# An antibody Fv at the surface of ABRACL

The starting design was an antibody Fv that sat across helices and loops of its target, the Costars family protein ABRACL.

Target sequence: MNVDHEVKLLVEEIHRLGSKNADGKLSVKFGVLFQDDKCANLFEALVGTLKAAKRRKIITYSGELLLQGVHDDVDIILLQD

Starting design: VH: QVQLQESGPGLVKPSETLSLTCTVSGFDMDFYTWHWVRQAPGKGLEWLGVIVDEDFALYNTPFTSRLTISVDTSKNQFSLKLSSVTAADTAVYYCARLAGMALDHWGQGTLVTVSS VL: EIVLTQSPDFQSVTPKEKVTITCRASQSVSKFLHWYQQKPDQSPKLLIKHASELQSGIPSRFSGSGSGTDFTLTINSLEAEDAATYYCQQSLKYPLTFGQGTKLEIK

Binder residues carry H: for the heavy chain or L: for the light, and target residues have no prefix. Numbering is sequential along each chain. All structures and outcomes here were computed, and none was measured in an assay.

At the centre, CDR-H3 and H:Tyr32 surrounded Glu44, which formed a salt bridge with H:Arg97. CDR-H1 reached the target's N-terminus, and CDR-H2 lay over Leu65 and Leu67. The light chain covered the region from Phe34 to Ala40 and also met Leu67 and Gln68. This design was the first running best, and each round made one substitution in the running best.

## The Phe34 patch and the N-terminus

Round 1 changed L:Leu92, which rested on Phe34 and Gln35, to Trp. Predicted affinity fell. No reliable pose emerged, but the indole may have been too bulky for this site.

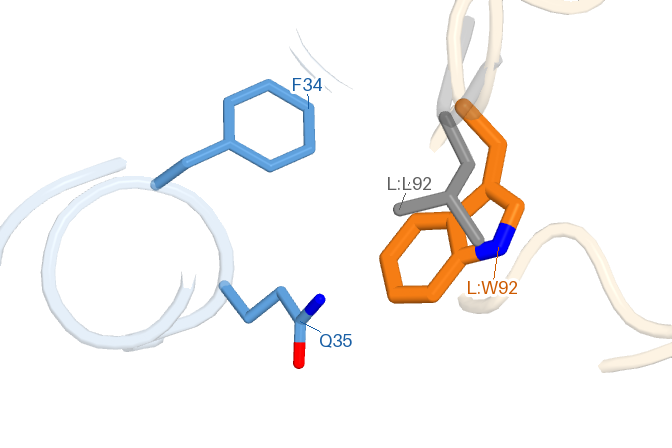
L:Leu92 to Trp, with the old side chain gray, the new one orange, and target residues Phe34 and Gln35 blue. In every panel, a dashed line is a polar contact in that particular model; only those that persist from model to model count as bonds in the text.

Round 2 took H:Phe31, which covered Met1, Val3, Ala45 and Gly48, to Arg. This was computed to be unfavorable. The binder's placement became uncertain, plausibly because a charged group suits this nonpolar patch poorly.

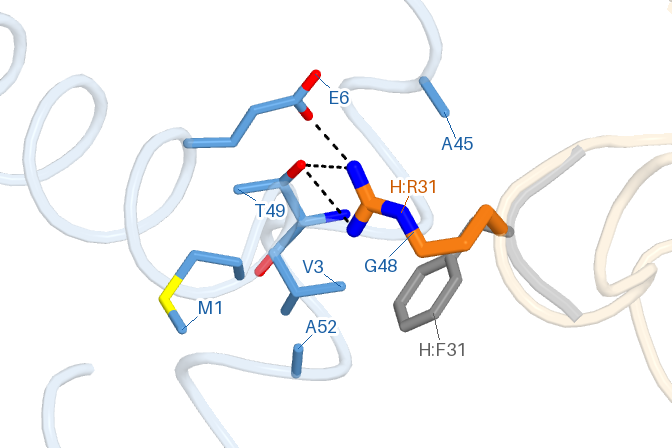
H:Phe31 to Arg, near Met1, Val3, Ala45 and Gly48.

In round 3, L:Phe32, lying against Phe34, Gln35 and Ala40, went to Tyr. The substitution was predicted to diminish binding. With no dependable structure, one can only guess that the added hydroxyl lacked room or a partner.

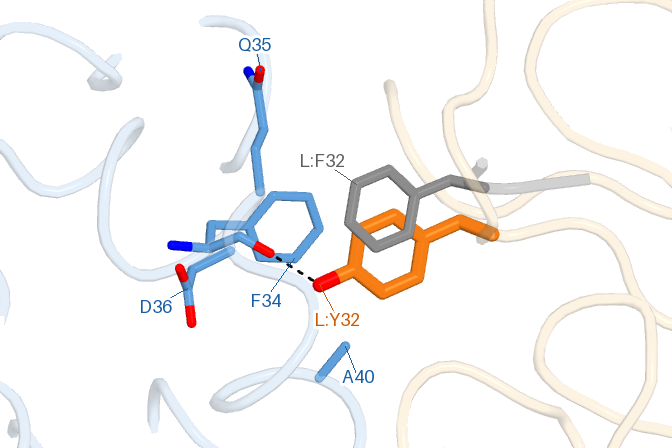
L:Phe32 to Tyr, with Phe34, Gln35, Asp36 and Ala40.

## The Leu65–Leu67 loop, the centre and the rim

Round 4 changed H:Phe56, in contact with Leu65 and Leu67, to Tyr. Predicted affinity was about the same, and Phe stayed. The new ring kept Leu65 but lost Leu67, while H:Tyr32 picked up Met1, so the changes may have offset each other.

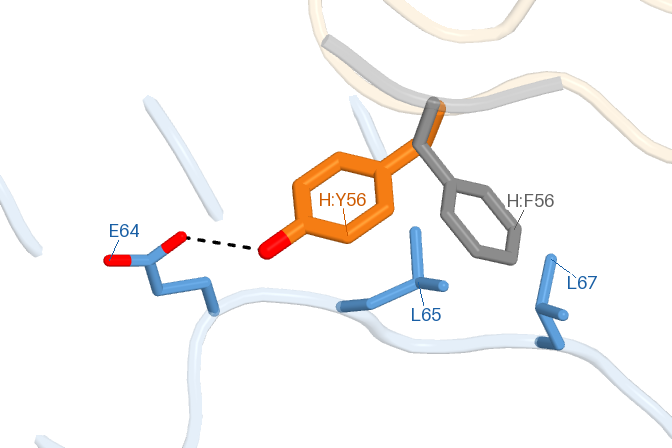
H:Phe56 to Tyr, beside Glu64, Leu65 and Leu67.

Round 5 took H:Ala99, which only grazed Glu44, to His. Predicted affinity fell steeply. The complex could not be modelled with confidence, and a ring may have crowded this part of CDR-H3.

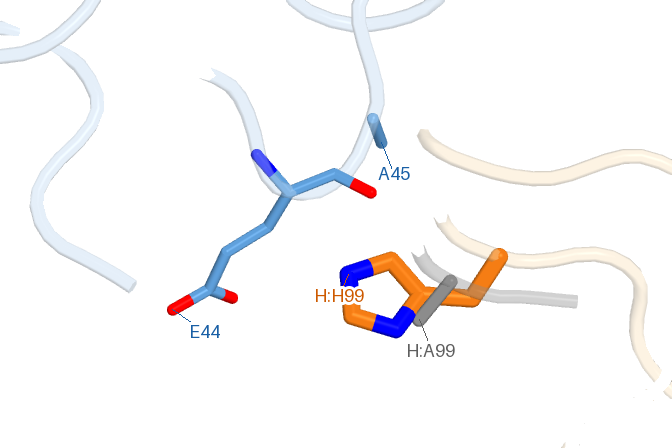
H:Ala99 to His, near Glu44 and Ala45.

Round 6 changed L:Ser30, which had no lasting target contact, to Phe. Predicted affinity was lower, leaving the starting design as the running best. The pose was uncertain, and the contacts offer no explanation.

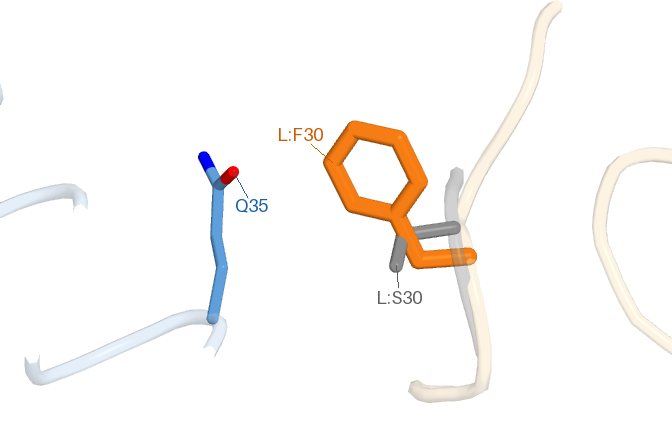
L:Ser30 to Phe, shown with Gln35.

In round 7, H:Leu58, which lay against Leu67, went to Tyr. This was predicted to boost binding greatly and became the running best. Tyr still met Leu67. Elsewhere, L:Lys31 gained a hydrogen bond to Asn41, L:Tyr94 gained a backbone hydrogen bond with Gln68, and L:Phe32 lost Phe34. The broad ring probably seated the target loop better.

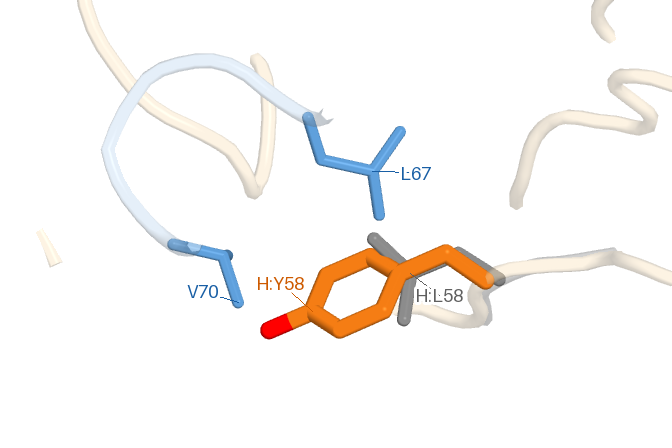
H:Leu58 to Tyr, beside Leu67 and Val70.

Round 8 changed that H:Tyr58, resting on Leu67, to Asp. The result was computed to be strongly unfavorable, so Tyr stayed. No trustworthy pose was found, and a short, charged side chain would be a poor partner for leucine.

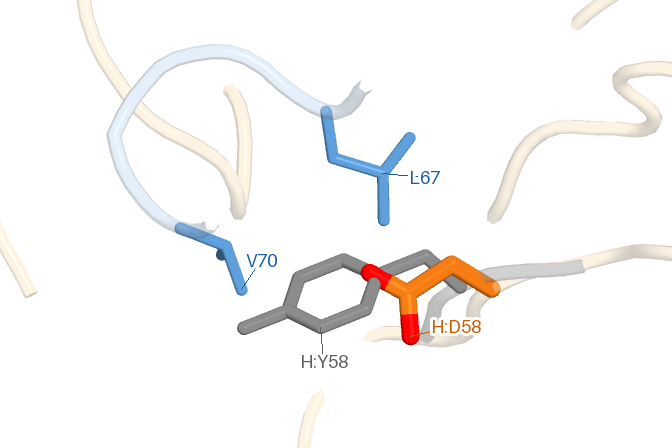
H:Tyr58 to Asp, beside Leu67 and Val70.

Round 9 took H:Asp55, which made no consistent target contact, to Asn. Predicted affinity hardly moved, and Asp was retained. Asn found no steady partner either, suggesting that this charge mattered little.

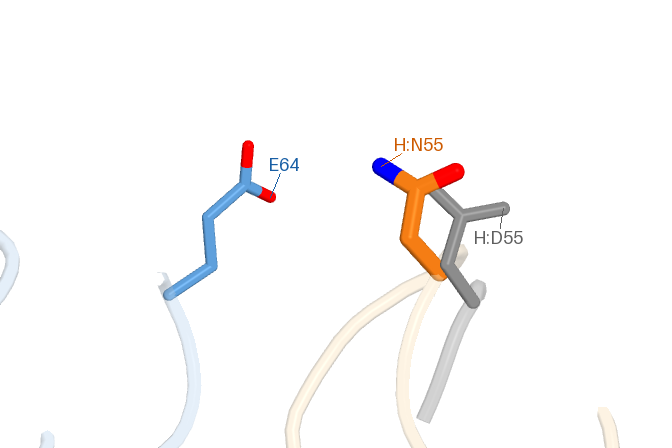
H:Asp55 to Asn, shown with Glu64.

## Glu44, Leu67 and Phe34 under the heavy chain

Round 10 changed H:Tyr32 to Arg. The tyrosine had hydrogen-bonded to Glu44 and lain against both it and Ala45. Predicted affinity was far lower. Arg touched both residues and formed a salt bridge with Glu44, while H:Phe31 gained Ala52 and L:Lys31 lost its bond to Asn41. An extra charge pair apparently could not replace the ring, perhaps because H:Arg97 already paired with Glu44.

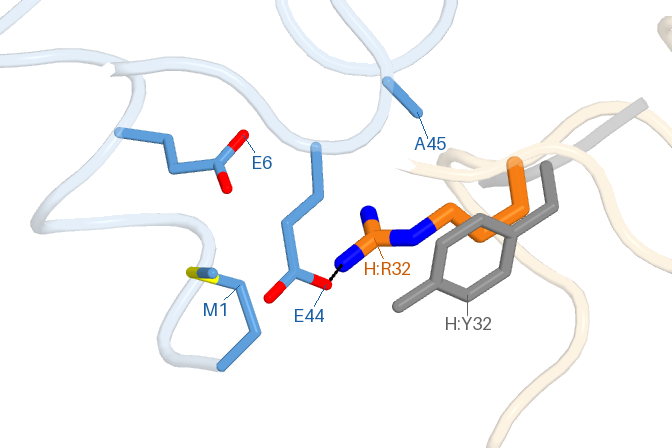
H:Tyr32 to Arg, with Met1, Glu6, Glu44 and Ala45.

In round 11, H:Gly100, whose backbone hydrogen-bonded to that of Glu44, went to Asp. This was predicted to diminish binding sharply. The binder had no well-defined placement, and repulsion from Glu44 is a likely cause.

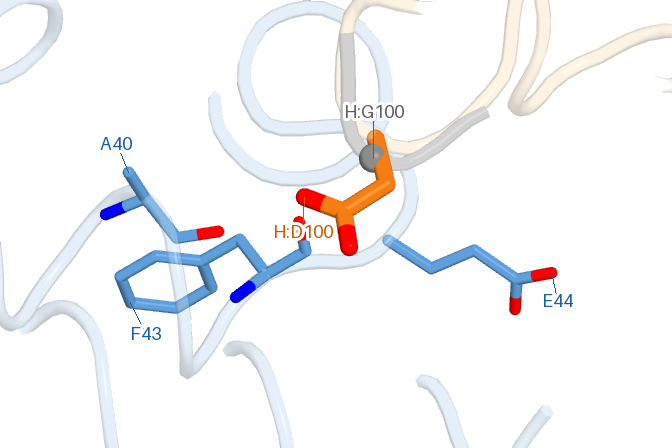
H:Gly100 to Asp, near Ala40, Phe43 and Glu44.

Round 12 took the same H:Gly100, with its backbone bond to Glu44, to Lys. Predicted affinity rose, and Lys joined H:Tyr58 in the running best. The backbone bond survived and the side chain lay along Glu44, although L:Lys31 lost its bond to Asn41. Since a long side chain fitted, the contrast with Asp probably reflects charge.

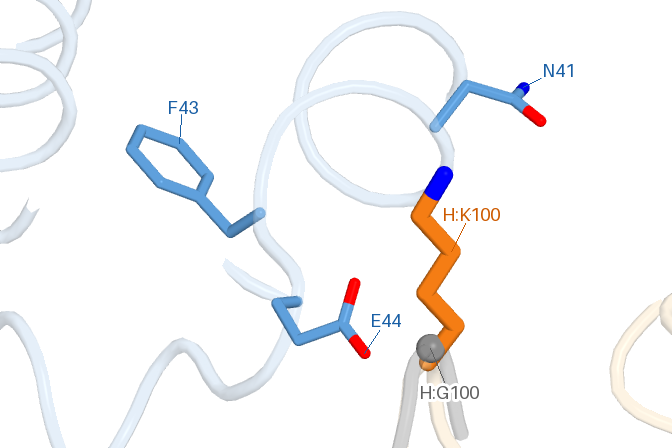
H:Gly100 to Lys, near Asn41, Phe43 and Glu44.

Round 13 returned H:Tyr58, still on Leu67, to Leu. This was computed to be unfavorable, and Tyr remained. Leu only brushed Leu67, L:Tyr94 lost that residue, and H:Phe56 traded Glu64 for it. L:Leu92 also lost Phe34, while L:Ser91 gained a backbone hydrogen bond to Gln68. The Tyr ring again seemed to organize the packing around Leu67.

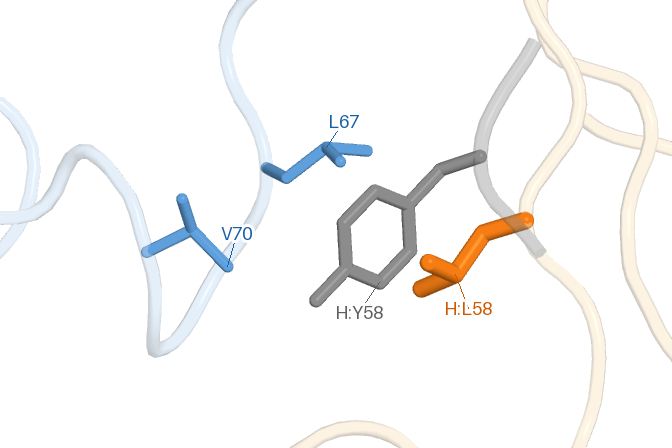
H:Tyr58 to Leu, beside Leu67 and Val70.

Round 14 changed H:Ala99, in faint contact with Glu44, to Asn. Predicted affinity fell. Asn pressed more fully against Glu44, so closer contact alone did not help. Together with the His result, this suggests a preference for a small residue.

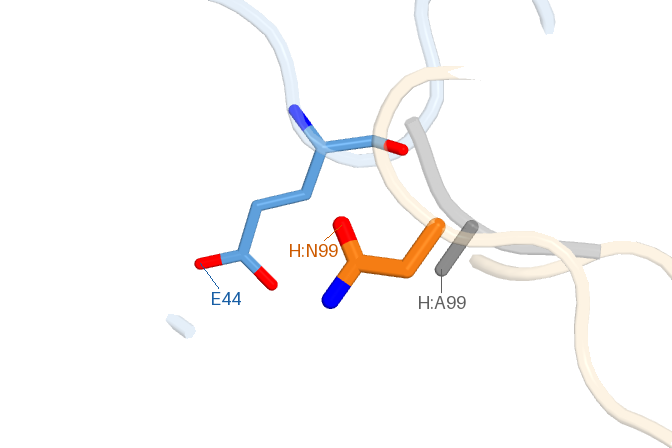
H:Ala99 to Asn, next to Glu44.

In round 15, H:Met101, which leaned on Phe34, went to Asn. Predicted affinity was higher, and the substitution was carried forward. Asn kept the Phe34 contact, and L:Phe32 replaced L:Leu92 against that ring. H:Asp30 gained a salt bridge with Lys51, and L:Ser91 a backbone hydrogen bond to Gln68. The shorter side chain may have let both chains settle more favorably.

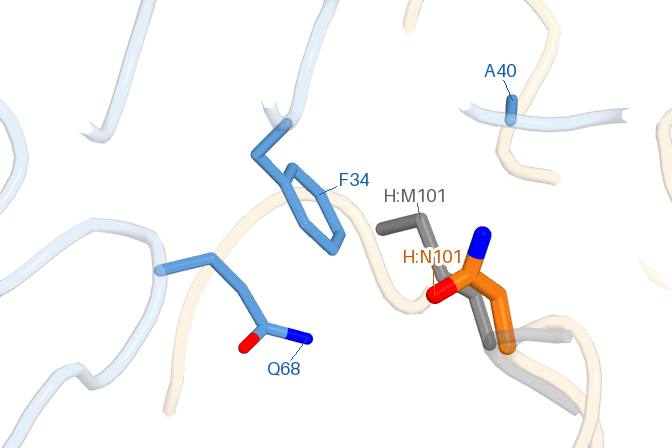
H:Met101 to Asn, with Phe34, Ala40 and Gln68.

## The CDR-H1 and CDR-L2 edges

Round 16 took H:Phe31, then touching Met1, Val3, Ala45, Gly48 and Thr49, to Ile. Predicted affinity was essentially level, and Phe was kept. Ile reached only Val3 and Gly48, H:Asp30 lost its bonds to Lys51, and H:Lys100 no longer packed against Glu44. The contacts do not explain why this cost so little, though the comparison with Arg suggests that nonpolar character mattered most.

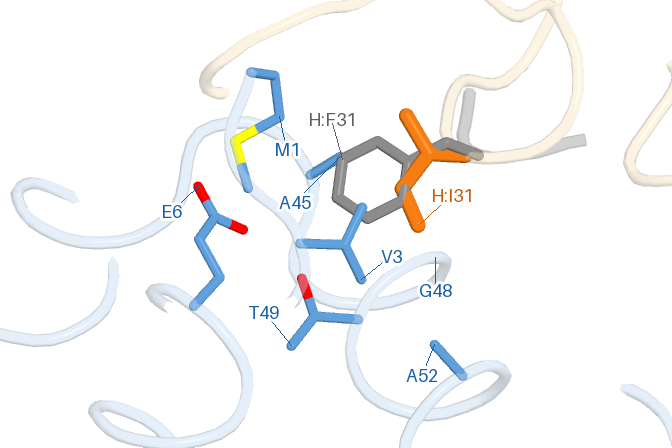
H:Phe31 to Ile, near Met1, Val3, Ala45, Gly48 and Thr49.

Round 17 changed H:Asp30 to Gly. The aspartate had formed salt bridges with Lys51 and Arg55 and a backbone hydrogen bond to Lys51. Predicted affinity changed little, and Asp stayed. Gly merely skimmed Lys51. The lost bridges may have been worth little, as is common where water competes for the charges.

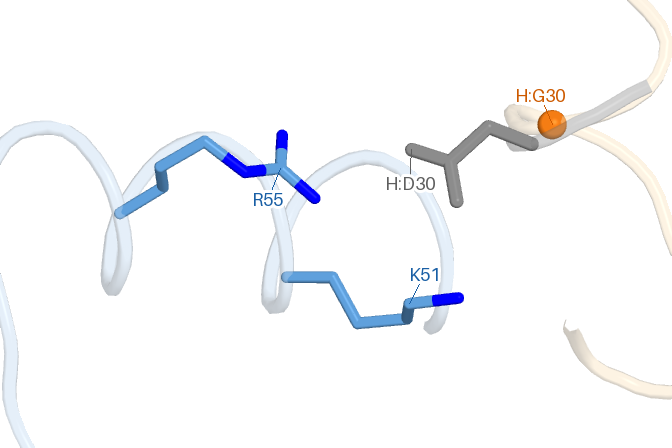
H:Asp30 to Gly, with Lys51 and Arg55.

In round 18, L:Glu53, which scarcely reached Asn41, went to Arg. The substitution was computed to be roughly neutral and was not kept. Arg lay against Asn41 and hydrogen-bonded to it, but L:His50 lost Ala40, possibly cancelling the gain.

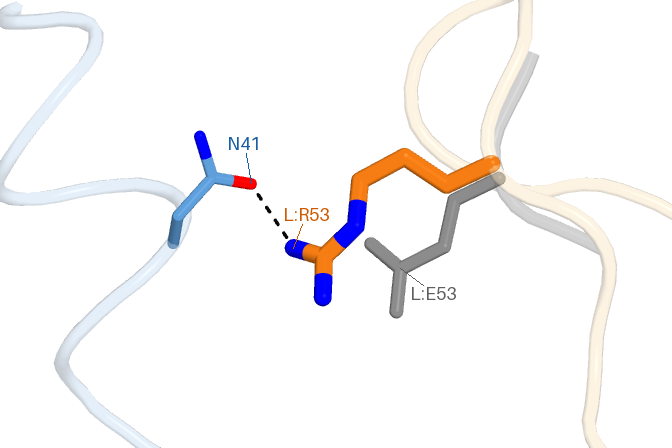
L:Glu53 to Arg, next to Asn41.

## The whole interface

The overall best was the design from round 15, carrying H:Leu58 to Tyr, H:Gly100 to Lys and H:Met101 to Asn. Its predicted affinity was far higher than that of the start, and its interface was modelled with confidence.

Final design: VH: QVQLQESGPGLVKPSETLSLTCTVSGFDMDFYTWHWVRQAPGKGLEWLGVIVDEDFAYYNTPFTSRLTISVDTSKNQFSLKLSSVTAADTAVYYCARLAKNALDHWGQGTLVTVSS VL: EIVLTQSPDFQSVTPKEKVTITCRASQSVSKFLHWYQQKPDQSPKLLIKHASELQSGIPSRFSGSGSGTDFTLTINSLEAEDAATYYCQQSLKYPLTFGQGTKLEIK

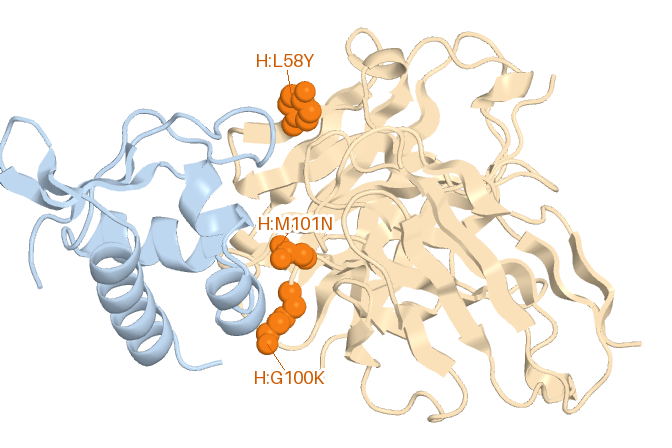
The final complex, with the target pale blue, the binder pale orange, and the side chains that differ from the start as orange spheres.

The predictions favor a binder that holds both Glu44 and the loop from Leu65 to Gln68. At Glu44, they favor the ring of H:Tyr32, a small residue at H:99 and Lys at H:100, alongside the untested salt bridge from H:Arg97. On the loop, they favor Tyr at H:58, which covered Leu67 and Val70 in the final design, and accept Phe or Tyr at H:56. Around Phe34 and Gln35, they prefer Asn to Met at H:101, with L:Phe32 and L:Leu92 left in place. The N-terminal patch suits a nonpolar residue at H:31, either Phe or Ile.

The acidic residues at H:30, H:55 and L:53 could each be replaced with little predicted effect. The changes to avoid, as computed, are Asp facing Glu44 or Leu67, Arg at H:31 or H:32, and added bulk at H:99, L:30, L:32 or L:92.